Student: A tyrosine at the end of a target helix stands out in this site, with a glutamate beside it. The target is an XRE family transcriptional regulator from Clostridiaceae, or possibly one domain of it, and the binder is a 69-residue minibinder.

Target: MEDVKMITKKDVMEELQLLIEKYKFNIDVISRLIGVKKEVILSQDEKKLFENSKDFSKMSNLISMLELSGKDDADFKIGAFLRVLLEYHSISAETIALMSGVSEKEVIDLVENPKLVSLESKYKISKTVMSLRFLLKELEP

Starting binder: MTFEELKRELGEEAFRVFMEVLRRLIERHGGDRSRKAMERYILAAATIVQEKYGIYIAEPALEAYRRSQ

Tutor: Those are the target's Tyr88 and Glu87, which the binder's second and third helices lie against. Every structure and binding effect here is computed, and only experiments could confirm them.

Student: Each mutant builds on the best design so far, the parent sequence. What does Arg40Phe do?

Tutor: Predicted affinity decreases sharply. In the binder's third helix, Arg40 rests against the target's Glu87 and forms a salt bridge with it. Phenylalanine cannot pair with that charge, a plausible cause, though the mutant has no reliable pose to inspect.

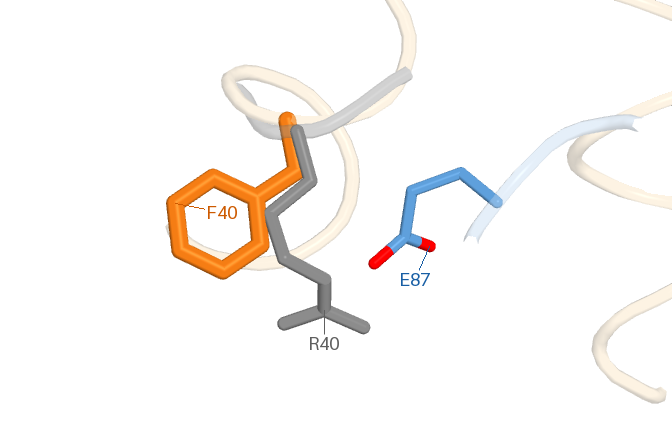
Arg40Phe beside Glu87, with the old side chain gray, the new one orange and target residues blue. The close-ups each come from a single predicted structure, whose polar contacts are dashed; the text counts only contacts that most of the models share.

Student: What about Leu25Val with Arg28Ser, in the second helix?

Tutor: Predicted affinity is essentially unchanged, so the parent sequence stays. Valine meets the target's Glu87 and Tyr88 as leucine does. Arg28 lies against Tyr88 and hydrogen-bonds to its backbone, whereas serine only grazes the target's Glu87 and Ser90. That hydrogen bond seems dispensable.

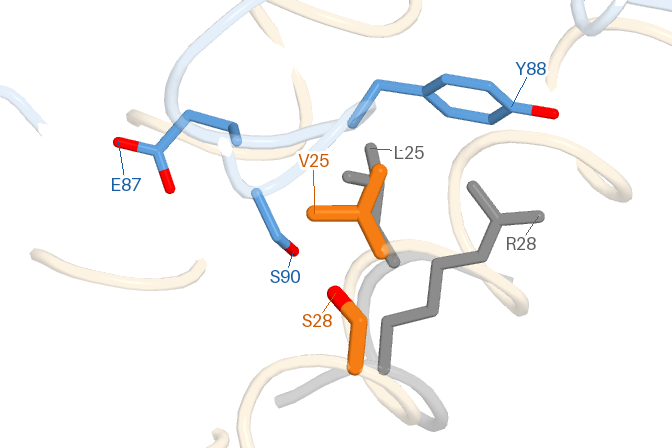
Leu25Val and Arg28Ser with the target's Glu87, Tyr88 and Ser90.

Student: And Glu9Val with Glu51Ile?

Tutor: This pair decreases predicted affinity. Position 9, in the first helix, still touches the target's Ile7. In the third helix, Ile51 keeps the contact with the target's Phe81 but gives up glutamate's salt bridge to Lys77. The lost charge pair may matter, though neither mutation is tested alone.

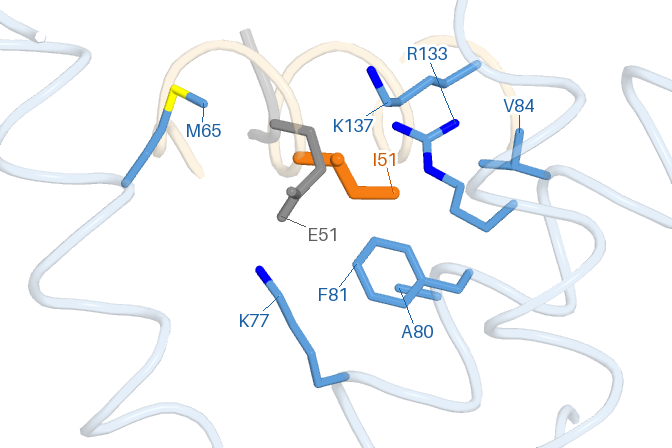
Glu51Ile among target residues including Lys77, Phe81, Arg133 and Lys137.

Student: How does Glu51Phe with Lys52Ile fare?

Tutor: There is a large decrease in predicted affinity. The acid that pairs with the target's Lys77 is gone again, along with the lysine lying on its Pro141. Two hydrophobic side chains may suit this partly charged patch poorly, but no dependable pose emerges to show why.

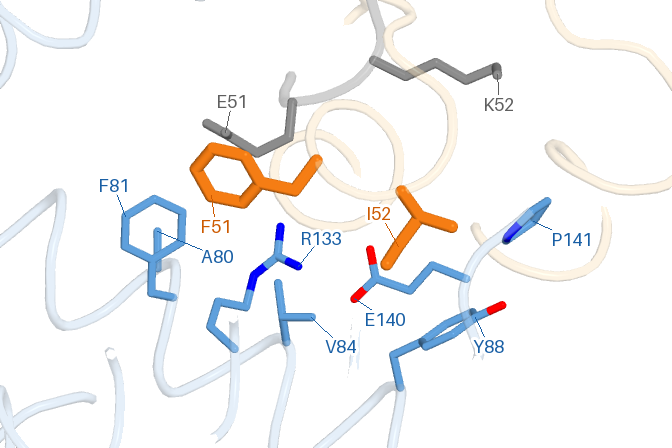
Glu51Phe and Lys52Ile near the target's Phe81, Arg133, Glu140 and Pro141.

Student: Suppose the mutations are Glu9Trp and Lys52Val.

Tutor: Predicted affinity decreases. The binder adopts a different pose, in which Trp9 has no lasting contact to replace the one with the target's Ile7. Val52 reaches beyond Pro141 to the target's Val84, Tyr88 and Glu140, but extra neighbors in a rearranged complex need not mean a better fit.

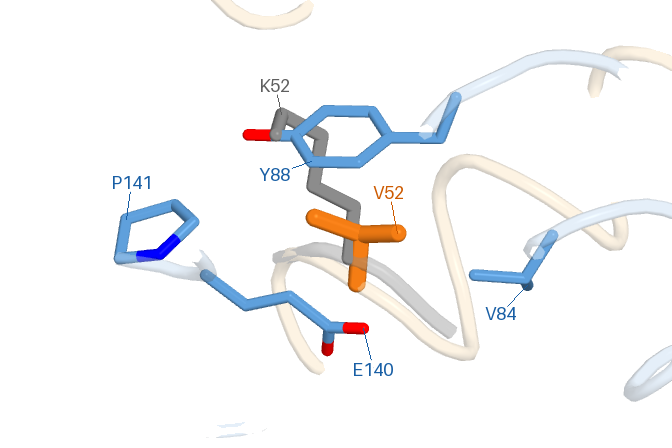
Lys52Val with the target's Val84, Tyr88, Glu140 and Pro141, the old binder overlaid on the new pose.

Student: What happens with Arg28Lys, Gly54Ala and Glu59Lys together?

Tutor: Predicted affinity increases, and this mutant becomes the parent sequence. Lys28 gives up arginine's hydrogen bond and only skims the target. In the loop after the third helix, Gly54 hardly makes contact, while alanine's methyl group settles on the target's Leu62. In the fourth helix, position 59 goes from brushing the target's Lys5 to lying on its Phe76, which the binder's Leu43 now touches too. Better coverage of hydrophobic surface could explain the gain, but the credit belongs to the set.

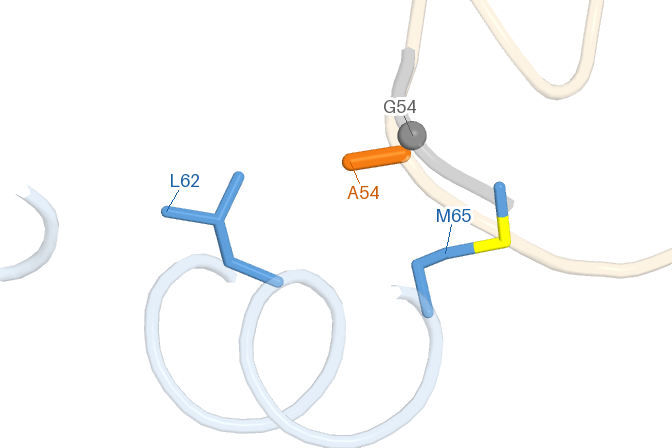
Gly54Ala with the target's Leu62 and Met65, the old binder overlaid on the new pose.

Student: From that parent sequence, what do Glu9Gly, Ala44Met and Ile48Val give?

Tutor: A decrease in predicted affinity. The pose shifts, and Gly9 loses the target's Ile7. In the third helix, Met44 adds Glu87 to alanine's contacts with the target's Arg83 and Val84. Ile48 spans the target's Val84, Tyr88, Glu140 and Pro141, but valine keeps only Glu140. Added bulk at one spot and lost bulk a turn away may unseat the helix.

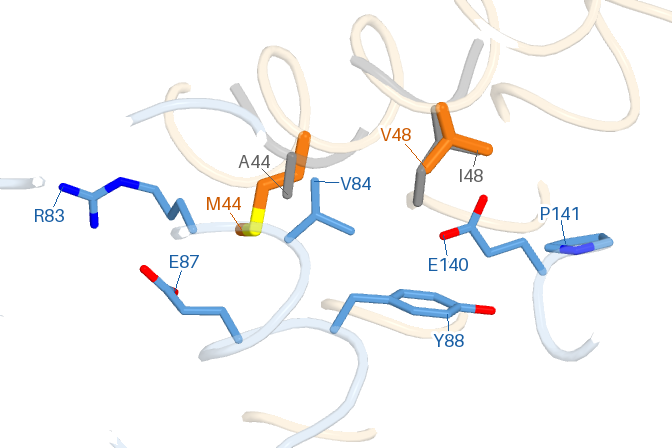
Ala44Met and Ile48Val facing the target's Arg83, Val84, Glu87, Tyr88, Glu140 and Pro141.

Student: How about Arg40Gln with Leu43His?

Tutor: Predicted affinity decreases steeply. Gln40 still touches the target's Arg83 and Glu87, but being neutral it loses the salt bridge to Glu87, along with any repulsion from Arg83. His43 puts a polar ring where leucine meets the target's Phe76, Ala80 and Arg83. Either change could be costly.

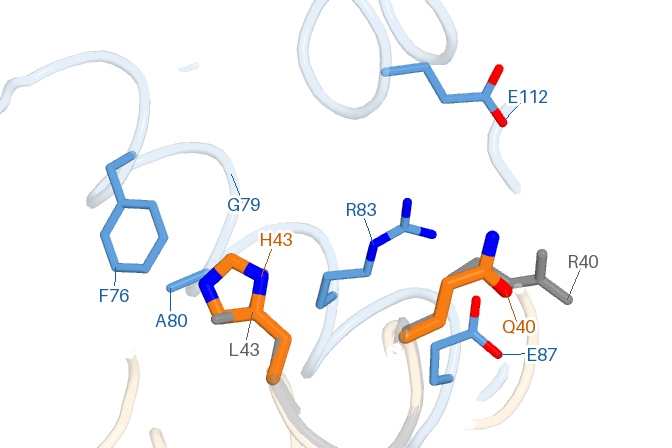
Arg40Gln and Leu43His near the target's Phe76, Ala80, Arg83 and Glu87.

Student: What does Leu43Phe do alone?

Tutor: It brings a large decrease in predicted affinity. Phenylalanine keeps leucine's partners and adds the target's Gly79, so lost contact at this spot is no explanation. Since histidine also appears in a losing mutant, I infer that this stretch of target helix suits leucine's shape better than a flat ring.

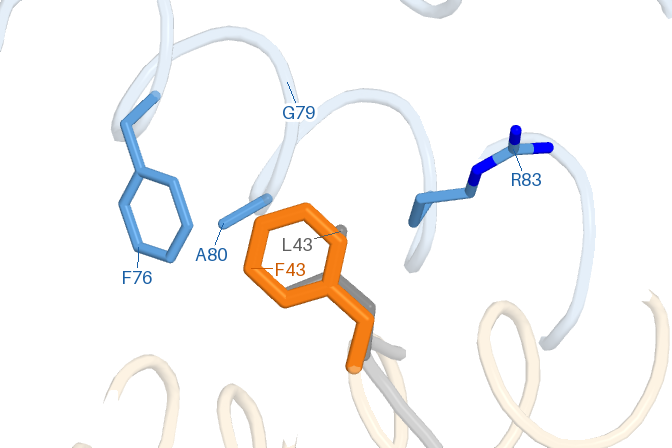
Leu43Phe against the target's Phe76, Gly79, Ala80 and Arg83.

Student: And His29Tyr, Ala44Trp and Ala54Met?

Tutor: Predicted affinity decreases greatly, and the complex has no trustworthy pose. In the parent sequence, His29 hydrogen-bonds to the target's Glu87, Ala44 sits against its Arg83 and Val84, and Ala54 touches its Leu62. All three replacements are larger, so crowding is plausible, but I cannot say where.

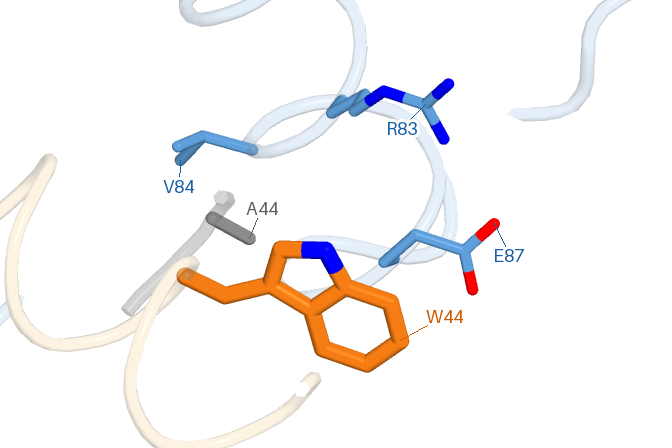
Ala44Trp with the target's Arg83, Val84 and Glu87.

Student: What comes of Glu4Lys with Lys59Arg?

Tutor: The pair increases predicted affinity, and both mutations are carried forward. Position 4, in the first helix, has no stable target contact before or after. Arg59 lies on the target's Phe76 as lysine does. Its flat guanidinium group may suit that ring, and more positive charge may suit the target's nearby Asp72 and Asp73, but the contacts don't settle the cause.

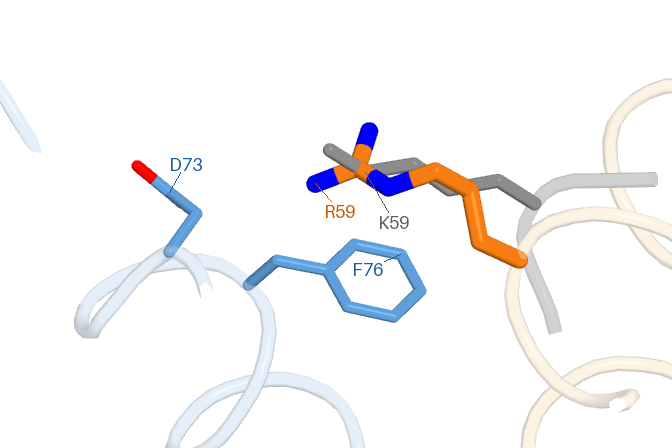
Lys59Arg beside the target's Asp73 and Phe76.

Student: What about Glu9Ile and Ile48Asn?

Tutor: Predicted affinity decreases by a wide margin, with no convincing pose. Glu9 touches the target's Ile7, while Ile48 nestles among its Val84, Tyr88, Glu140 and Pro141. A polar amide in that largely nonpolar patch is my main suspect, although the two mutations come together.

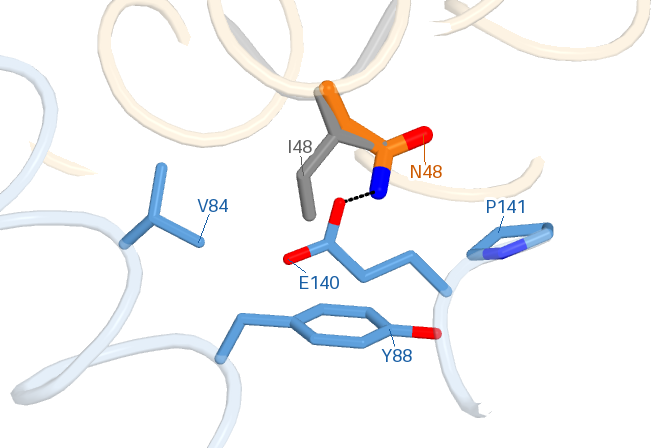
Ile48Asn with the target's Val84, Tyr88, Glu140 and Pro141.

Student: How does Val17Ala turn out?

Tutor: Predicted affinity increases, making this the new parent sequence. Val17, in the second helix, touches the target's Pro141, and alanine makes no persistent contact. Elsewhere, the binder's Val21 leaves Pro141 and Arg24 loses its hydrogen bond to Tyr88. In exchange, His29 regains a hydrogen bond to the backbone of Glu87, and the binder's Ala58 and Leu62 meet the target's Phe76. Trimming this side chain may let the binder settle better overall.

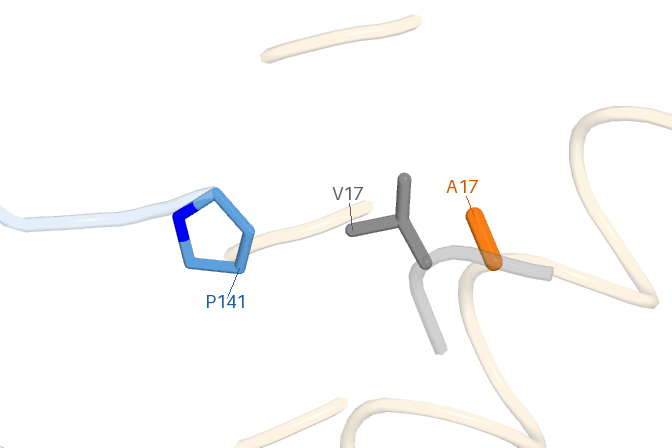
Val17Ala near the target's Pro141.

Student: Building on that, what do Leu43Met and Ile55Tyr do?

Tutor: They decrease predicted affinity. Met43 keeps the target's Phe76, Ala80 and Arg83 as neighbors, and Tyr55, in the loop, touches its Asn61 as isoleucine does. However, the binder's Tyr56 leaves the target's Met65, which Gln50 picks up, and the binder's Leu62 leaves Phe76. The packing may be subtly disturbed by either mutation.

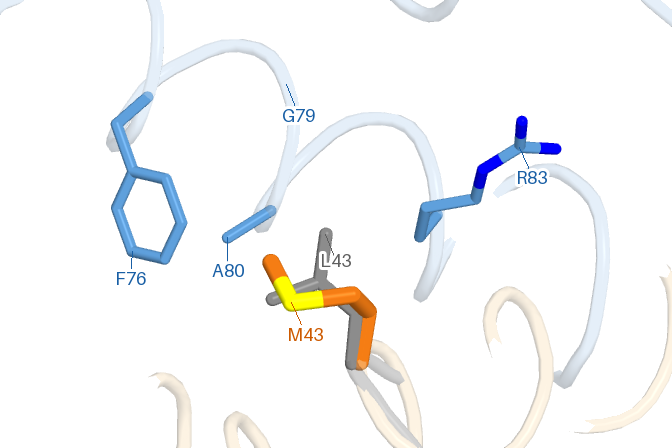
Leu43Met against the target's Phe76, Gly79, Ala80 and Arg83.

Student: And Ala44Ile?

Tutor: The decrease in predicted affinity is large. Isoleucine adds the target's Glu87 to alanine's partners, Arg83 and Val84, but the binder's Leu43 loses its hold on Phe76, Ala80 and Arg83. The bigger side chain probably props the helices apart, which also fits the mutants carrying methionine or tryptophan here.

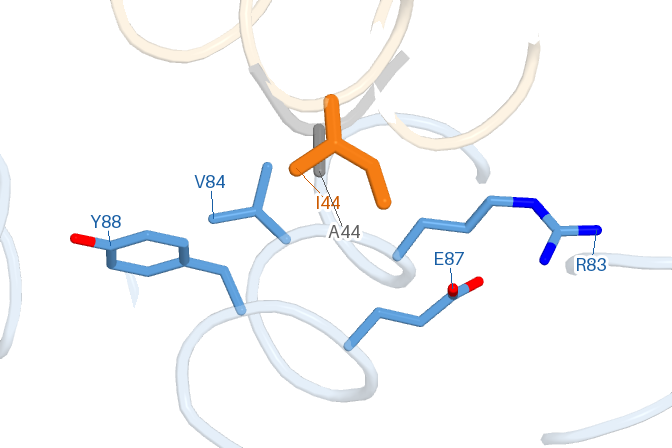
Ala44Ile with the target's Arg83, Val84, Glu87 and Tyr88.

Student: What is the effect of Leu25Phe?

Tutor: Predicted affinity decreases substantially. The ring still meets the target's Glu87 and Tyr88, but the binder's Val21 comes away from Tyr88 and His29 no longer rests against Glu87. Since the mutant with valine here holds level, space appears to be the limit.

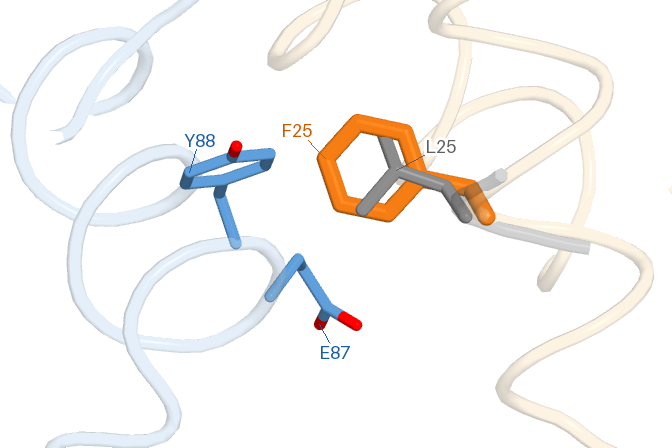
Leu25Phe beside the target's Glu87 and Tyr88.

Student: What about Ile48Val by itself?

Tutor: That gives a large decrease in predicted affinity. Valine retains the target's Val84, Glu140 and Pro141 but falls short of Tyr88, and the binder's Ile55 and Tyr56 lose their contacts with Asn61 and Met65. Isoleucine's extra carbon seems necessary to fill this patch. The earlier mutant containing Val48 also loses Tyr88 at this position.

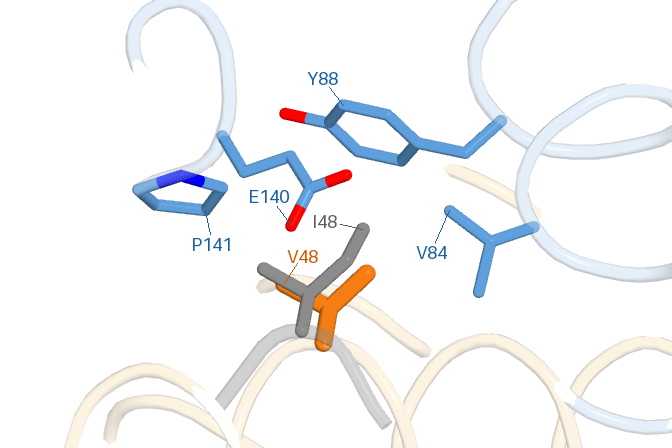
Ile48Val with the target's Val84, Tyr88, Glu140 and Pro141.

Student: And Phe18Leu, Leu43Phe and Lys52Arg together?

Tutor: Predicted affinity decreases markedly. Position 18, in the second helix, has no regular target contact either way, and Arg52 lies on the target's Pro141 like lysine. Phe43 again adds the target's Gly79. It is costly alone in an earlier parent sequence, so it is the likeliest cause here.

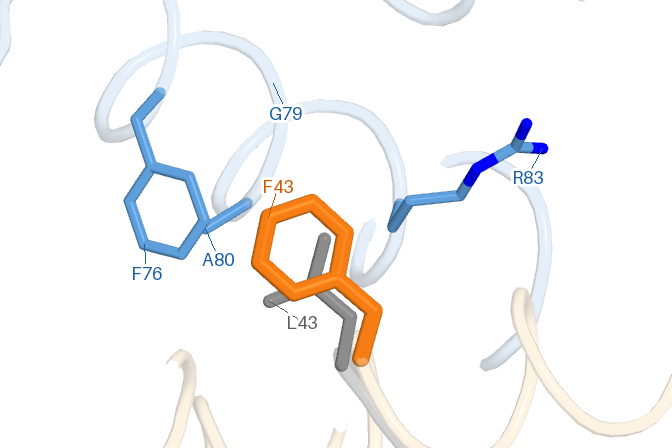
Leu43Phe with the target's Phe76, Gly79, Ala80 and Arg83.

Student: Which design comes out best overall?

Tutor: The Val17Ala mutant, which differs from the start by Glu4Lys, Val17Ala, Arg28Lys, Gly54Ala and Glu59Arg. Its predicted affinity is far higher, and its interface is modelled with confidence.

Final binder: MTFKELKRELGEEAFRAFMEVLRRLIEKHGGDRSRKAMERYILAAATIVQEKYAIYIARPALEAYRRSQ

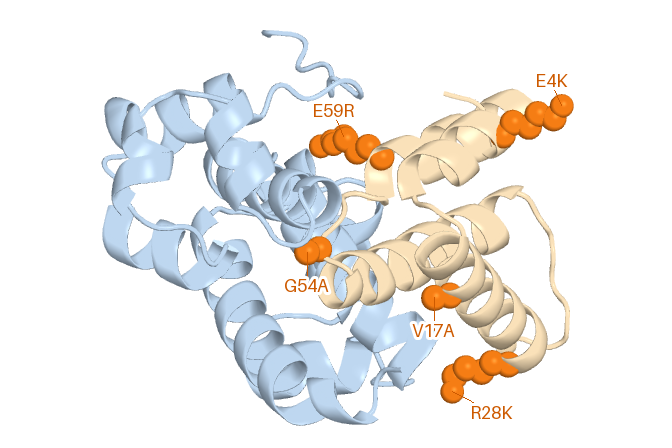
The final complex, with the target pale blue, the binder pale orange and side chains that differ from the start as orange spheres.

Student: So what does this target want from a binder?

Tutor: The predictions favor a closely fitted third helix. That means leucine at 43 against the target's Phe76, Ala80 and Arg83, a small alanine at 44 against Arg83 and Val84, and isoleucine at 48 reaching Tyr88. In the second helix, they favor a modest aliphatic residue at 25 and alanine at 17, with His29 hydrogen-bonding to the backbone of Glu87.

Charged residues flank this core. The best design keeps Arg40 beside the target's Glu87, and its Glu51 pairs with the target's Arg133 and Lys137. Its Arg59 forms a salt bridge with the target's Asp72 and covers Phe76 together with the binder's Ala58 and Leu62, though that arginine is never tested alone.

The predictions disfavor rings at 25 or 43, extra bulk at 44, and a shorter or polar side chain at 48. With less certainty, they also disfavor removing the charge at 40 or 51.